# Side-chain preferences of a minibinder against a bacterial tautomerase-domain protein

An arginine stands at the head of a loop rich in charged residues on the target, a bacterial 4-oxalocrotonate tautomerase domain-containing protein. This loop and the neighboring helical surfaces form the site for a minibinder of 67 residues. All structures and binding outcomes described here are computed, and none comes from an assay.

Target sequence: MPILDIEVVTRPGERLADGLAPALADALGEAFGAAPGRLWVRLRELPAERYAENGAGDERFHPVFVTVGEGTPPEGEALASRVARIAECVARITGRPADTVHVVLEPALRGRIAFGGKLST

Starting binder: SELERAVELMRRDLEREYPGYTFSAYAAMFQEGLDEYVAIFKGVSPDGKKSFYIQRRMRREDFRRRQ

Predicted complex (target, then binder):
Amino acid sequence: MPILDIEVVTRPGERLADGLAPALADALGEAFGAAPGRLWVRLRELPAERYAENGAGDERFHPVFVTVGEGTPPEGEALASRVARIAECVARITGRPADTVHVVLEPALRGRIAFGGKLST
Amino acid sequence: SELERAVELMRRDLEREYPGYTFSAYAAMFQEGLDEYVAIFKGVSPDGKKSFYIQRRMRREDFRRRQ
Repeated sequence: MPILDIEVVTRPGERLADGLAPALADALGEAFGAAPGRLWVRLRELPAERYAENGAGDERFHPVFVTVGEGTPPEGEALASRVARIAECVARITGRPADTVHVVLEPALRGRIAFGGKLST
Repeated sequence: SELERAVELMRRDLEREYPGYTFSAYAAMFQEGLDEYVAIFKGVSPDGKKSFYIQRRMRREDFRRRQ
């Protein structure tokens, strides 16, 4: 079961739309082929004042970071395809350029995540 | 309401951008800090086999000019 942590660096005065989290969950659920309730999203705002890139001076950036955890992630070409699909999907729904959507993959979570105190196997 | 009318304008704009697709609003809000309407749409292809989600924004100034 995929669990995604999505952090959006917001522009000055920007608030993420109400309903963005459920929309992300539905859109990504379709992209992963997940049954209802089988893909979870946590959504966080990061004000641009708290985001920096080394050597950029006063330049402002508004990227999106997506951290993906799943029990048994795909490998090789299937993983590369999954990542590209996630970036495209998130870019469209957050209104960010696709090249500013950055995907971080956690190691496989099988045997290392518990749901309601029950360890996955 | 102004939000509902802005959403309808954005929906029609999307129909022109993606001929044959139908769009329905999934979520929408007025963003006071930016003075903008923001909406998230689901678009579905003419044969119903493809879909995607997309955000659109319309400044209130632009909305009022289009009234």

The binder faces the target with three strands and the loop joining the first two. Substitutions always refer to the binder, and each mutant is made from, and compared with, the best design so far.

## The first strand, its loop and the neighboring sheet

G33T replaces a glycine in the binder's loop that only grazes target G13. The mutant ranks about the same and is not kept. Threonine rests more fully against G13, but this extra contact seems to be worth little.

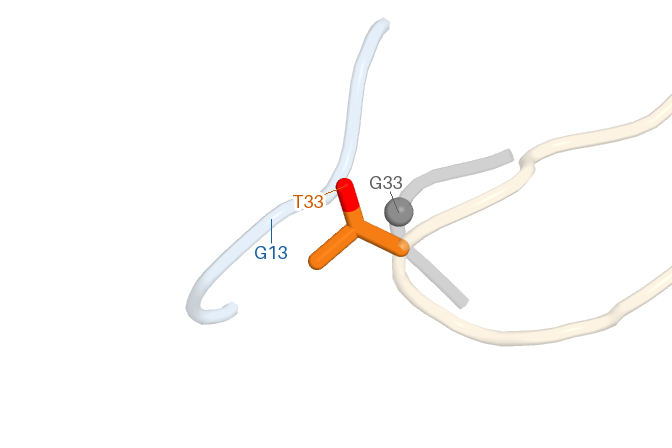
G33T beside target G13, with the old side chain in gray, the new one in orange and the target in blue. In every panel, a dashed line is a polar contact in that particular model; the text follows the consensus of the predictions, so the two can differ.

Q31E/I54F alters a first-strand glutamine that hydrogen-bonds to the backbone of target R15, and a third-strand isoleucine that brushes target R92 and I93. Predicted affinity is essentially unchanged, so the starting design stays. The glutamate bonds to the backbone of target E14 and R15, and the phenylalanine lies against R92. Repulsion between the new glutamate and E14 may offset these additions.

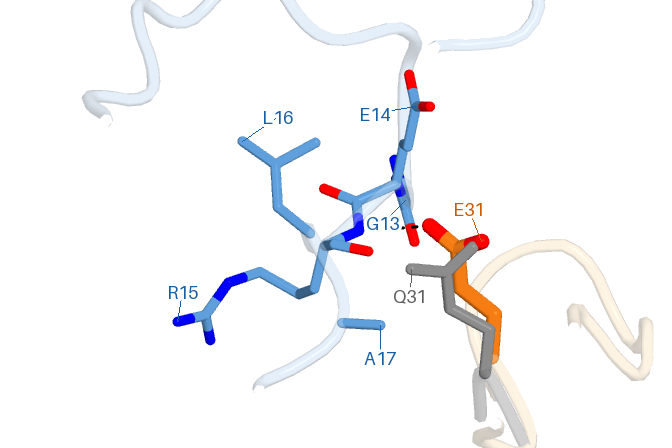
Q31E alongside the target loop from G13 to A17.

In Q31R/Y53V, the same glutamine changes together with a third-strand tyrosine that touches target A27 and I93 and hydrogen-bonds to target E30. This mutant ranks far worse and is dropped. No reliable bound arrangement emerges, so the cause is uncertain: valine may leave a gap against the helices, or arginine may sit poorly near target R15.

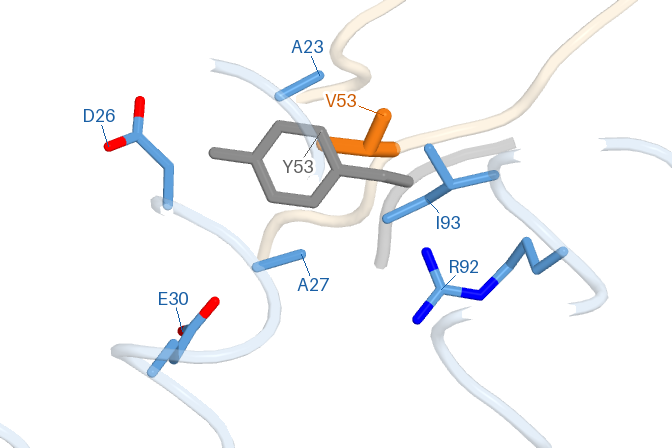
Y53V among target A23, D26, A27, E30, R92 and I93.

M29Q exchanges a first-strand methionine lying against target A17 for a polar residue of similar length. Predicted affinity increases, and the mutant becomes the best design so far. Glutamine keeps the A17 contact, reaches target D18 and hydrogen-bonds to its backbone, while binder V38 and I40 also meet A17. An amide probably suits this site because it can pair with exposed loop backbone in a way methionine cannot.

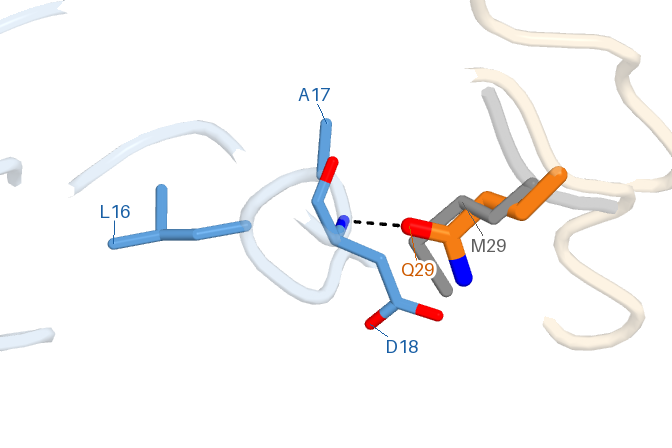
M29Q next to target L16, A17 and D18.

## Around the third strand and the following helix

R59P places proline in the third strand, where the arginine has no lasting contact with the target. The ranking hardly moves, and arginine is retained. Proline makes no steady contact either, and although it often disrupts strands, it appears to be tolerated here.

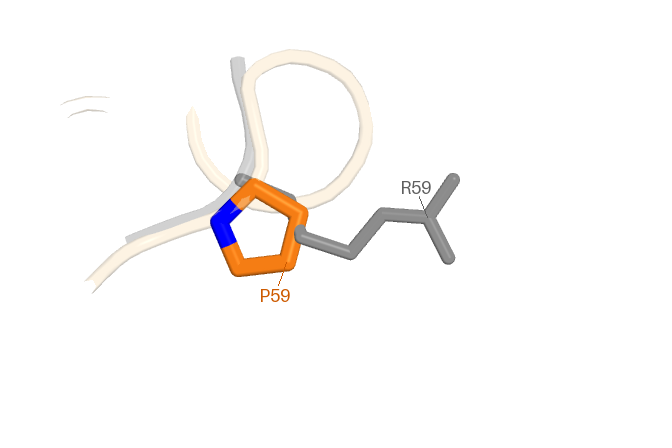
R59P, with no target residue near enough to be shown.

Y53H puts a smaller ring in place of the tyrosine, which now lies across target D26, A27 and I93. The mutant is predicted to bind worse and is set aside. Histidine still touches A27 and I93 but loses D26, and binder I40 parts from target A17. The smaller, more polar ring probably covers this helical surface less well.

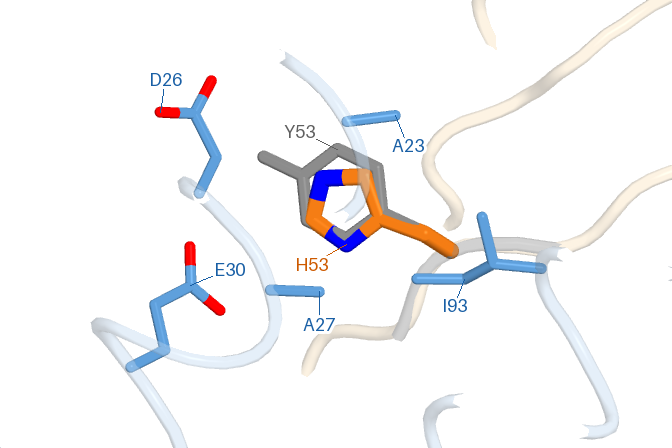
Y53H facing target A23, D26, A27, E30 and I93.

D62E lengthens an acidic residue in the binder's second helix that has no stable partner on the target. The substitution is computed to be neutral and is not adopted. Glutamate likewise finds no partner, as expected for a conservative change away from the interface.

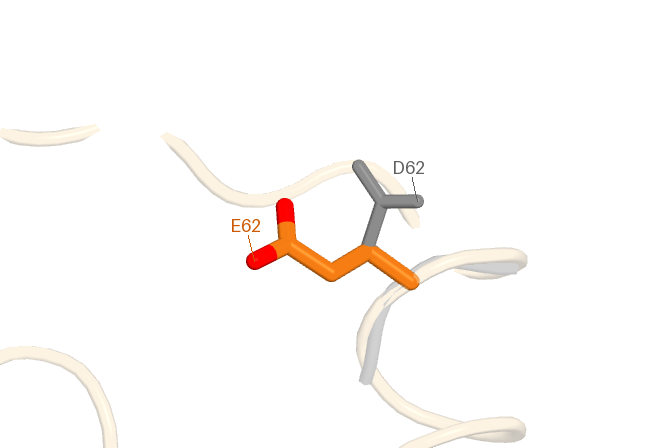
D62E, with no target residue within drawing range.

G33D/Y53F adds a charge at the loop glycine that skims target G13, and removes the hydroxyl from the tyrosine covering target D26, A27 and I93. Predicted affinity decreases, and neither substitution is kept. Yet phenylalanine preserves those contacts and aspartate gains a salt bridge to target R15, so the contacts do not explain the decline. Either the lost hydroxyl or the lost flexibility of glycine could be responsible.

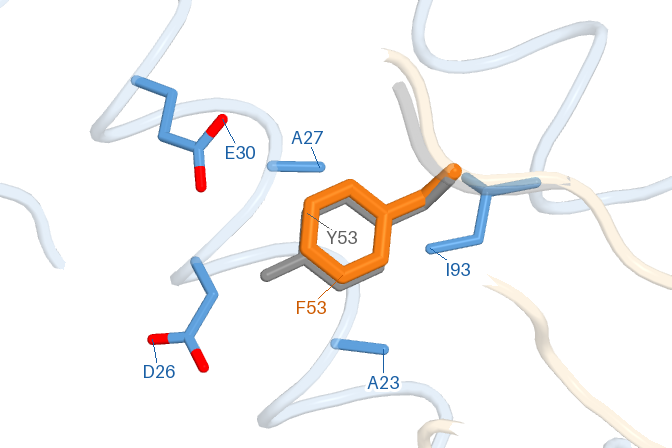
Y53F against target A23, D26, A27, E30 and I93.

## Positions along the target loop and adjoining helix

L34V/I40L reshapes two hydrophobic side chains: a loop leucine against target G13 and E14, and a second-strand isoleucine against target A17, L20 and A23. The pair ranks better, and both substitutions join M29Q in the best design so far.

Valine keeps the same partners, while the new leucine trades target A23 for G19. Binder Q55 gains a hydrogen bond to the backbone of target T94, although binder Y26 loses its contacts with target P22 and D26, and binder Q29 leaves A17. The sheet may be settling into a better fit, but this mutant alone cannot show which substitution matters.

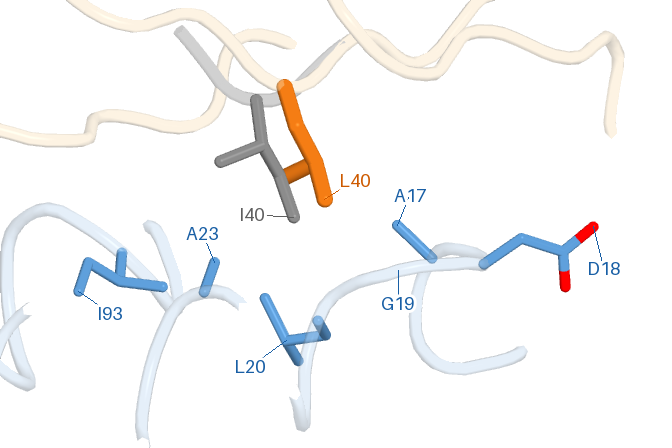
I40L surrounded by target A17, D18, G19, L20, A23 and I93.

Y26N/Q29E changes a first-strand tyrosine touching target A23 and the glutamine bonded to the backbone of target D18. The result is a near tie in ranking, and the mutant is not carried forward. Asparagine makes no steady contact, and glutamate loses the hydrogen bond while bringing its negative charge near D18. Binder L40 also loses target A17. These apparent losses leave the level outcome unexplained.

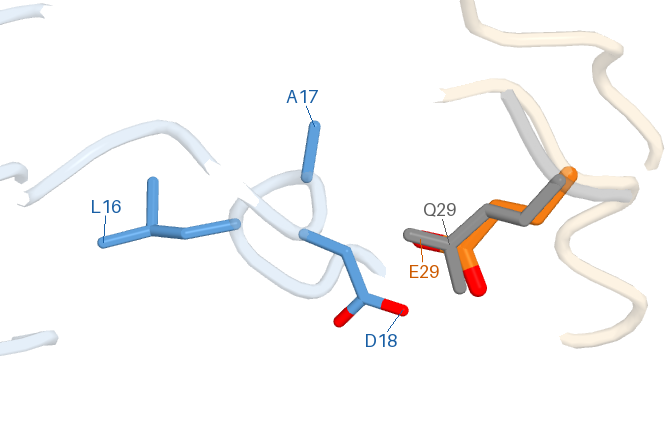
Q29E near target L16, A17 and D18.

V34F/Y53H enlarges the valine beside target G13 and E14 and shrinks the tyrosine spanning target A23, D26, A27 and I93. The combination is computed to be strongly unfavorable and is discarded. The binder cannot be placed on the target with confidence. Histidine is already unfavorable alone in an earlier background, and a bulky phenylalanine may add crowding at the loop.

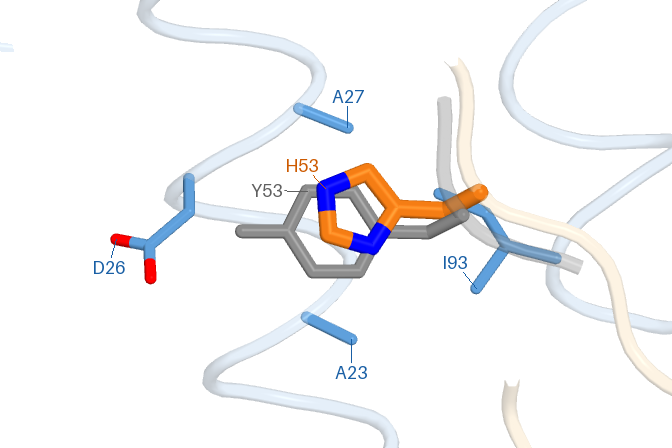
Y53H with target A23, D26, A27 and I93.

E32P/V34L introduces proline at a loop position with no regular target contact and returns the valine against target G13 and E14 to leucine. Predicted affinity decreases sharply, so the pair is rejected. Proline stays clear of the target and leucine touches the same residues as valine, leaving no explanation in the contacts. One possibility is that the longer leucine fits poorly, especially in a loop stiffened by proline.

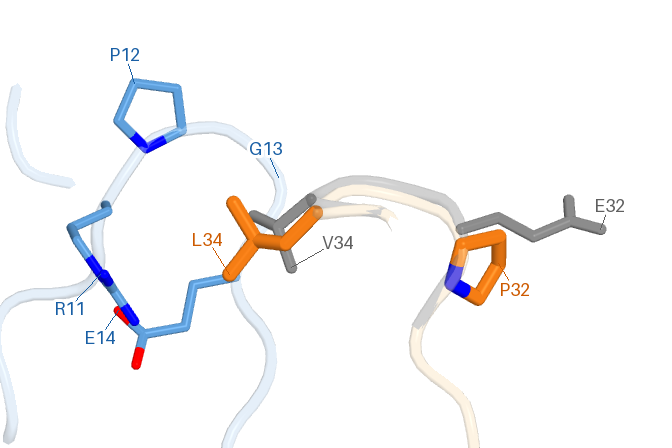
E32P and V34L opposite target R11, P12, G13 and E14.

## Charged and polar contacts of the second and third strands

R57Q removes the charge of a third-strand arginine that lies against target E14, forms a salt bridge with it and hydrogen-bonds to the backbone of target R15, while sitting near the positive target R11. The mutant ranks worse, and arginine stays. Glutamine only just reaches target G95, and binder Q55 loses its bond to the backbone of target I93 while gaining contact with T94. The arginine's attractions seem to outweigh any repulsion from R11.

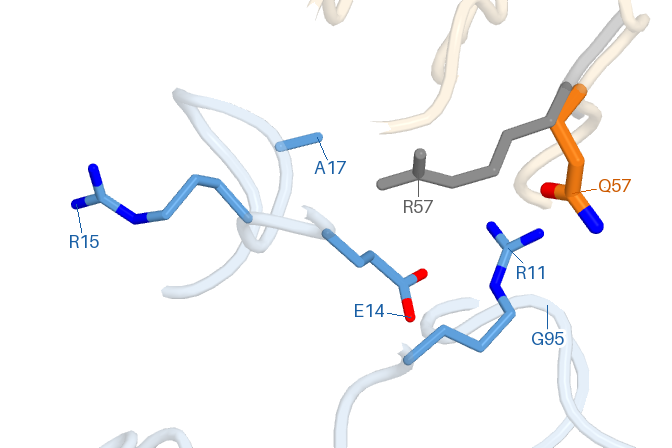
R57Q amid target R11, E14, R15, A17 and G95.

L40K/Q55L puts a charge in place of the leucine on target G19 and L20. It also replaces a glutamine that pairs backbone to backbone with target R92 and bonds to the main chain of target I93 and T94. The mutant is predicted to bind far worse and is not kept. No dependable model of the complex results. Burying lysine beside a hydrophobic residue and removing the amide's hydrogen bonds are both plausible costs.

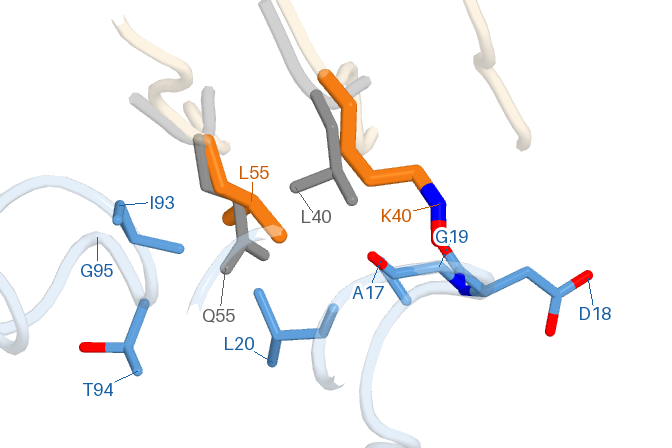
L40K and Q55L with target A17 to L20 and I93 to G95.

E36K reverses the charge of a second-strand glutamate that forms a salt bridge with target R11. A large decrease in predicted affinity follows, and glutamate is retained. Lysine has no steady partner, and the disturbance spreads: binder Q55 loses its bond to target T94, and binder R57 loses its bond to target R15 and its packing against E14. New contacts elsewhere, including one from binder S51 to target E30, do not compensate. As a single substitution, this suggests that pairing with R11 helps hold the sheet in position.

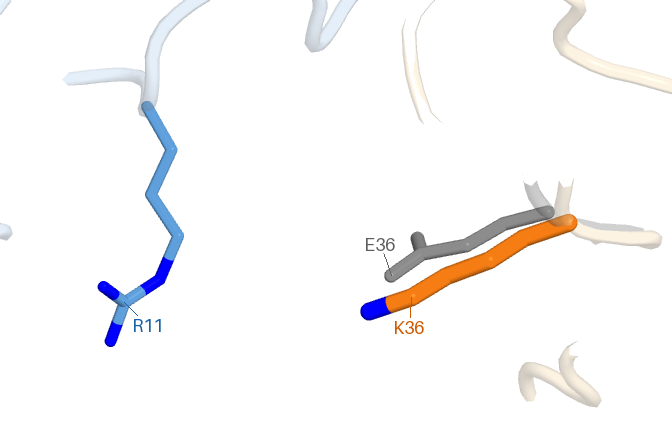
E36K and target R11.

## The sheet across the target's loop and helices

Y26N/E32P combines two substitutions previously seen with other partners, replacing the tyrosine on target A23 and the loop glutamate that lacks a steady contact. This mutant is predicted to bind better and becomes the best design so far.

Neither new residue holds on to the target, but binder A27 now meets target D18, while binder L40 leaves target A17. The benefit may be indirect, perhaps through loop shape, and cannot be assigned to either substitution alone. Proline is evidently acceptable alongside binder V34, so the poor ranking of E32P/V34L more likely reflects the leucine or that particular pairing.

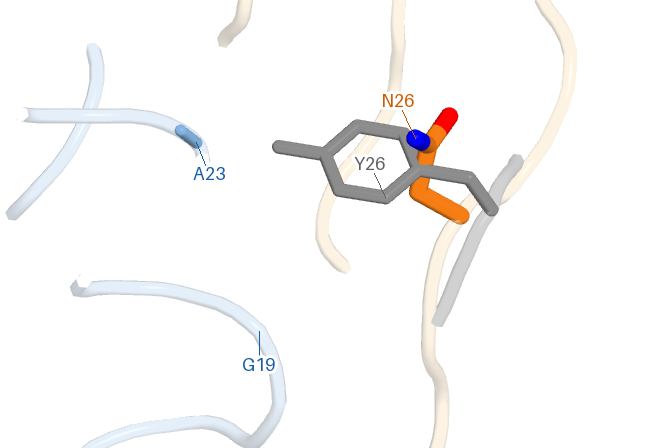
Y26N close to target G19 and A23.

L40I restores isoleucine where leucine contacts target G19 and L20. Predicted affinity stays about level, and leucine remains. Isoleucine touches target A17 and L20, binder Q29 gains contact with target D18, and binder Q55 loses its bond to target T94. Either isomer appears to serve, which hints that valine supplies the gain in L34V/I40L, although the backgrounds differ.

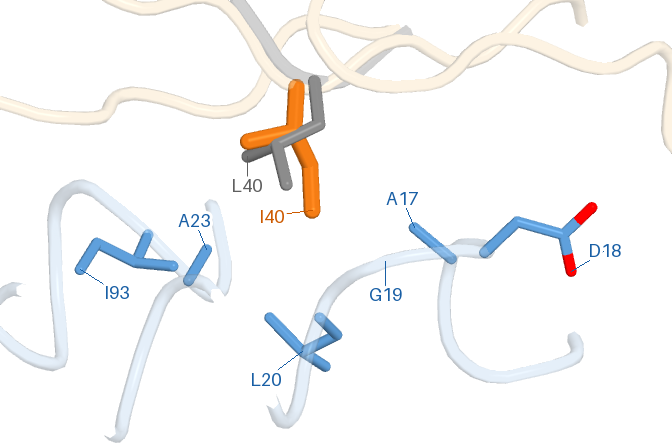
L40I beside target A17, D18, G19, L20, A23 and I93.

A27L/Q55V enlarges the binder alanine resting on target D18 and replaces the glutamine bonded to the backbone of target R92, I93 and T94. The mutant ranks far worse and is dropped. Leucine touches target D18 and G19, but binder Q29 loses its hydrogen bond to D18. Valine keeps the backbone pairing with R92 and touches I93, yet lacks the bonds to I93 and T94. Nonpolar contact seems a poor replacement for these bonds, though the effects of the two substitutions cannot be separated.

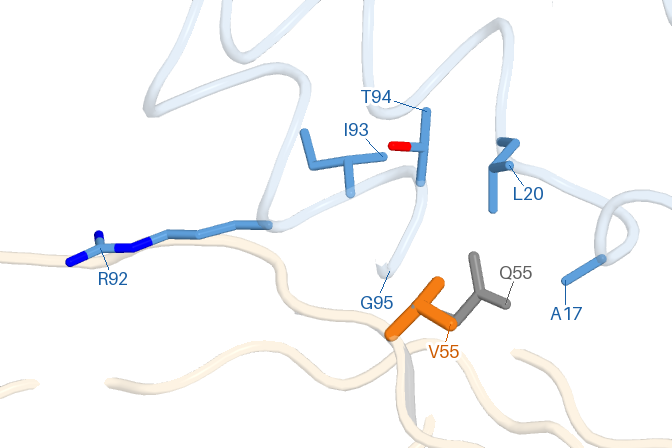
Q55V among target A17, L20, R92, I93, T94 and G95.

## The interface as a whole

The best design overall carries Y26N/M29Q/E32P/L34V/I40L. It ranks far better than the starting binder, and its interface is predicted with confidence.

Final binder: SELERAVELMRRDLEREYPGYTFSANAAQFQPGVDEYVALFKGVSPDGKKSFYIQRRMRREDFRRRQ

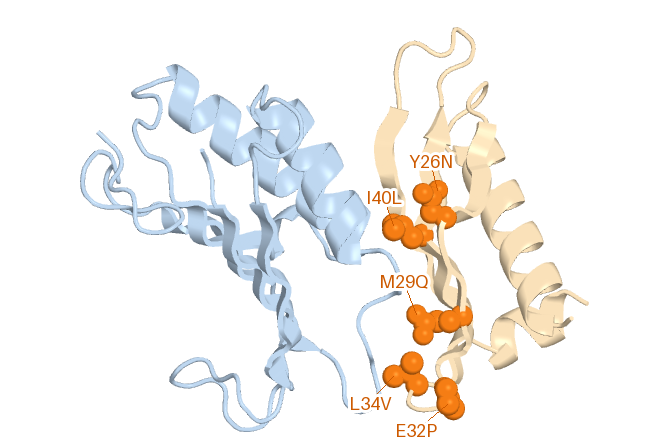
The final complex, with the target in pale blue, the binder in pale orange and side chains that differ from the start as orange spheres.

The predictions favor a binder that complements the charges of the target loop, with glutamate at binder position 36 for target R11 and arginine at position 57 for target E14. They also favor amides that reach exposed target backbone: binder Q29 to target D18, Q31 to target R15, and Q55 to target I93 and T94. Of these, only Q29 has the support of a single substitution, and glutamate is tolerated at 29 and 31 in double mutants.

For packing, the favored binder residues are tyrosine at 53 against target A23 and I93, leucine or isoleucine at 40 against target L20, and a compact valine at 34 against target G13 and E14. Asparagine at 26 and proline at 32 are favorable together, while the changes tried at 59 and 62 matter little.

The predictions most directly disfavor lysine at binder position 36, glutamine at 57 and histidine at 53. Double mutants also argue, less conclusively, against other replacements of the tyrosine at 53, larger residues at 27 or 34, a positive charge at 40 and hydrophobic side chains at 55.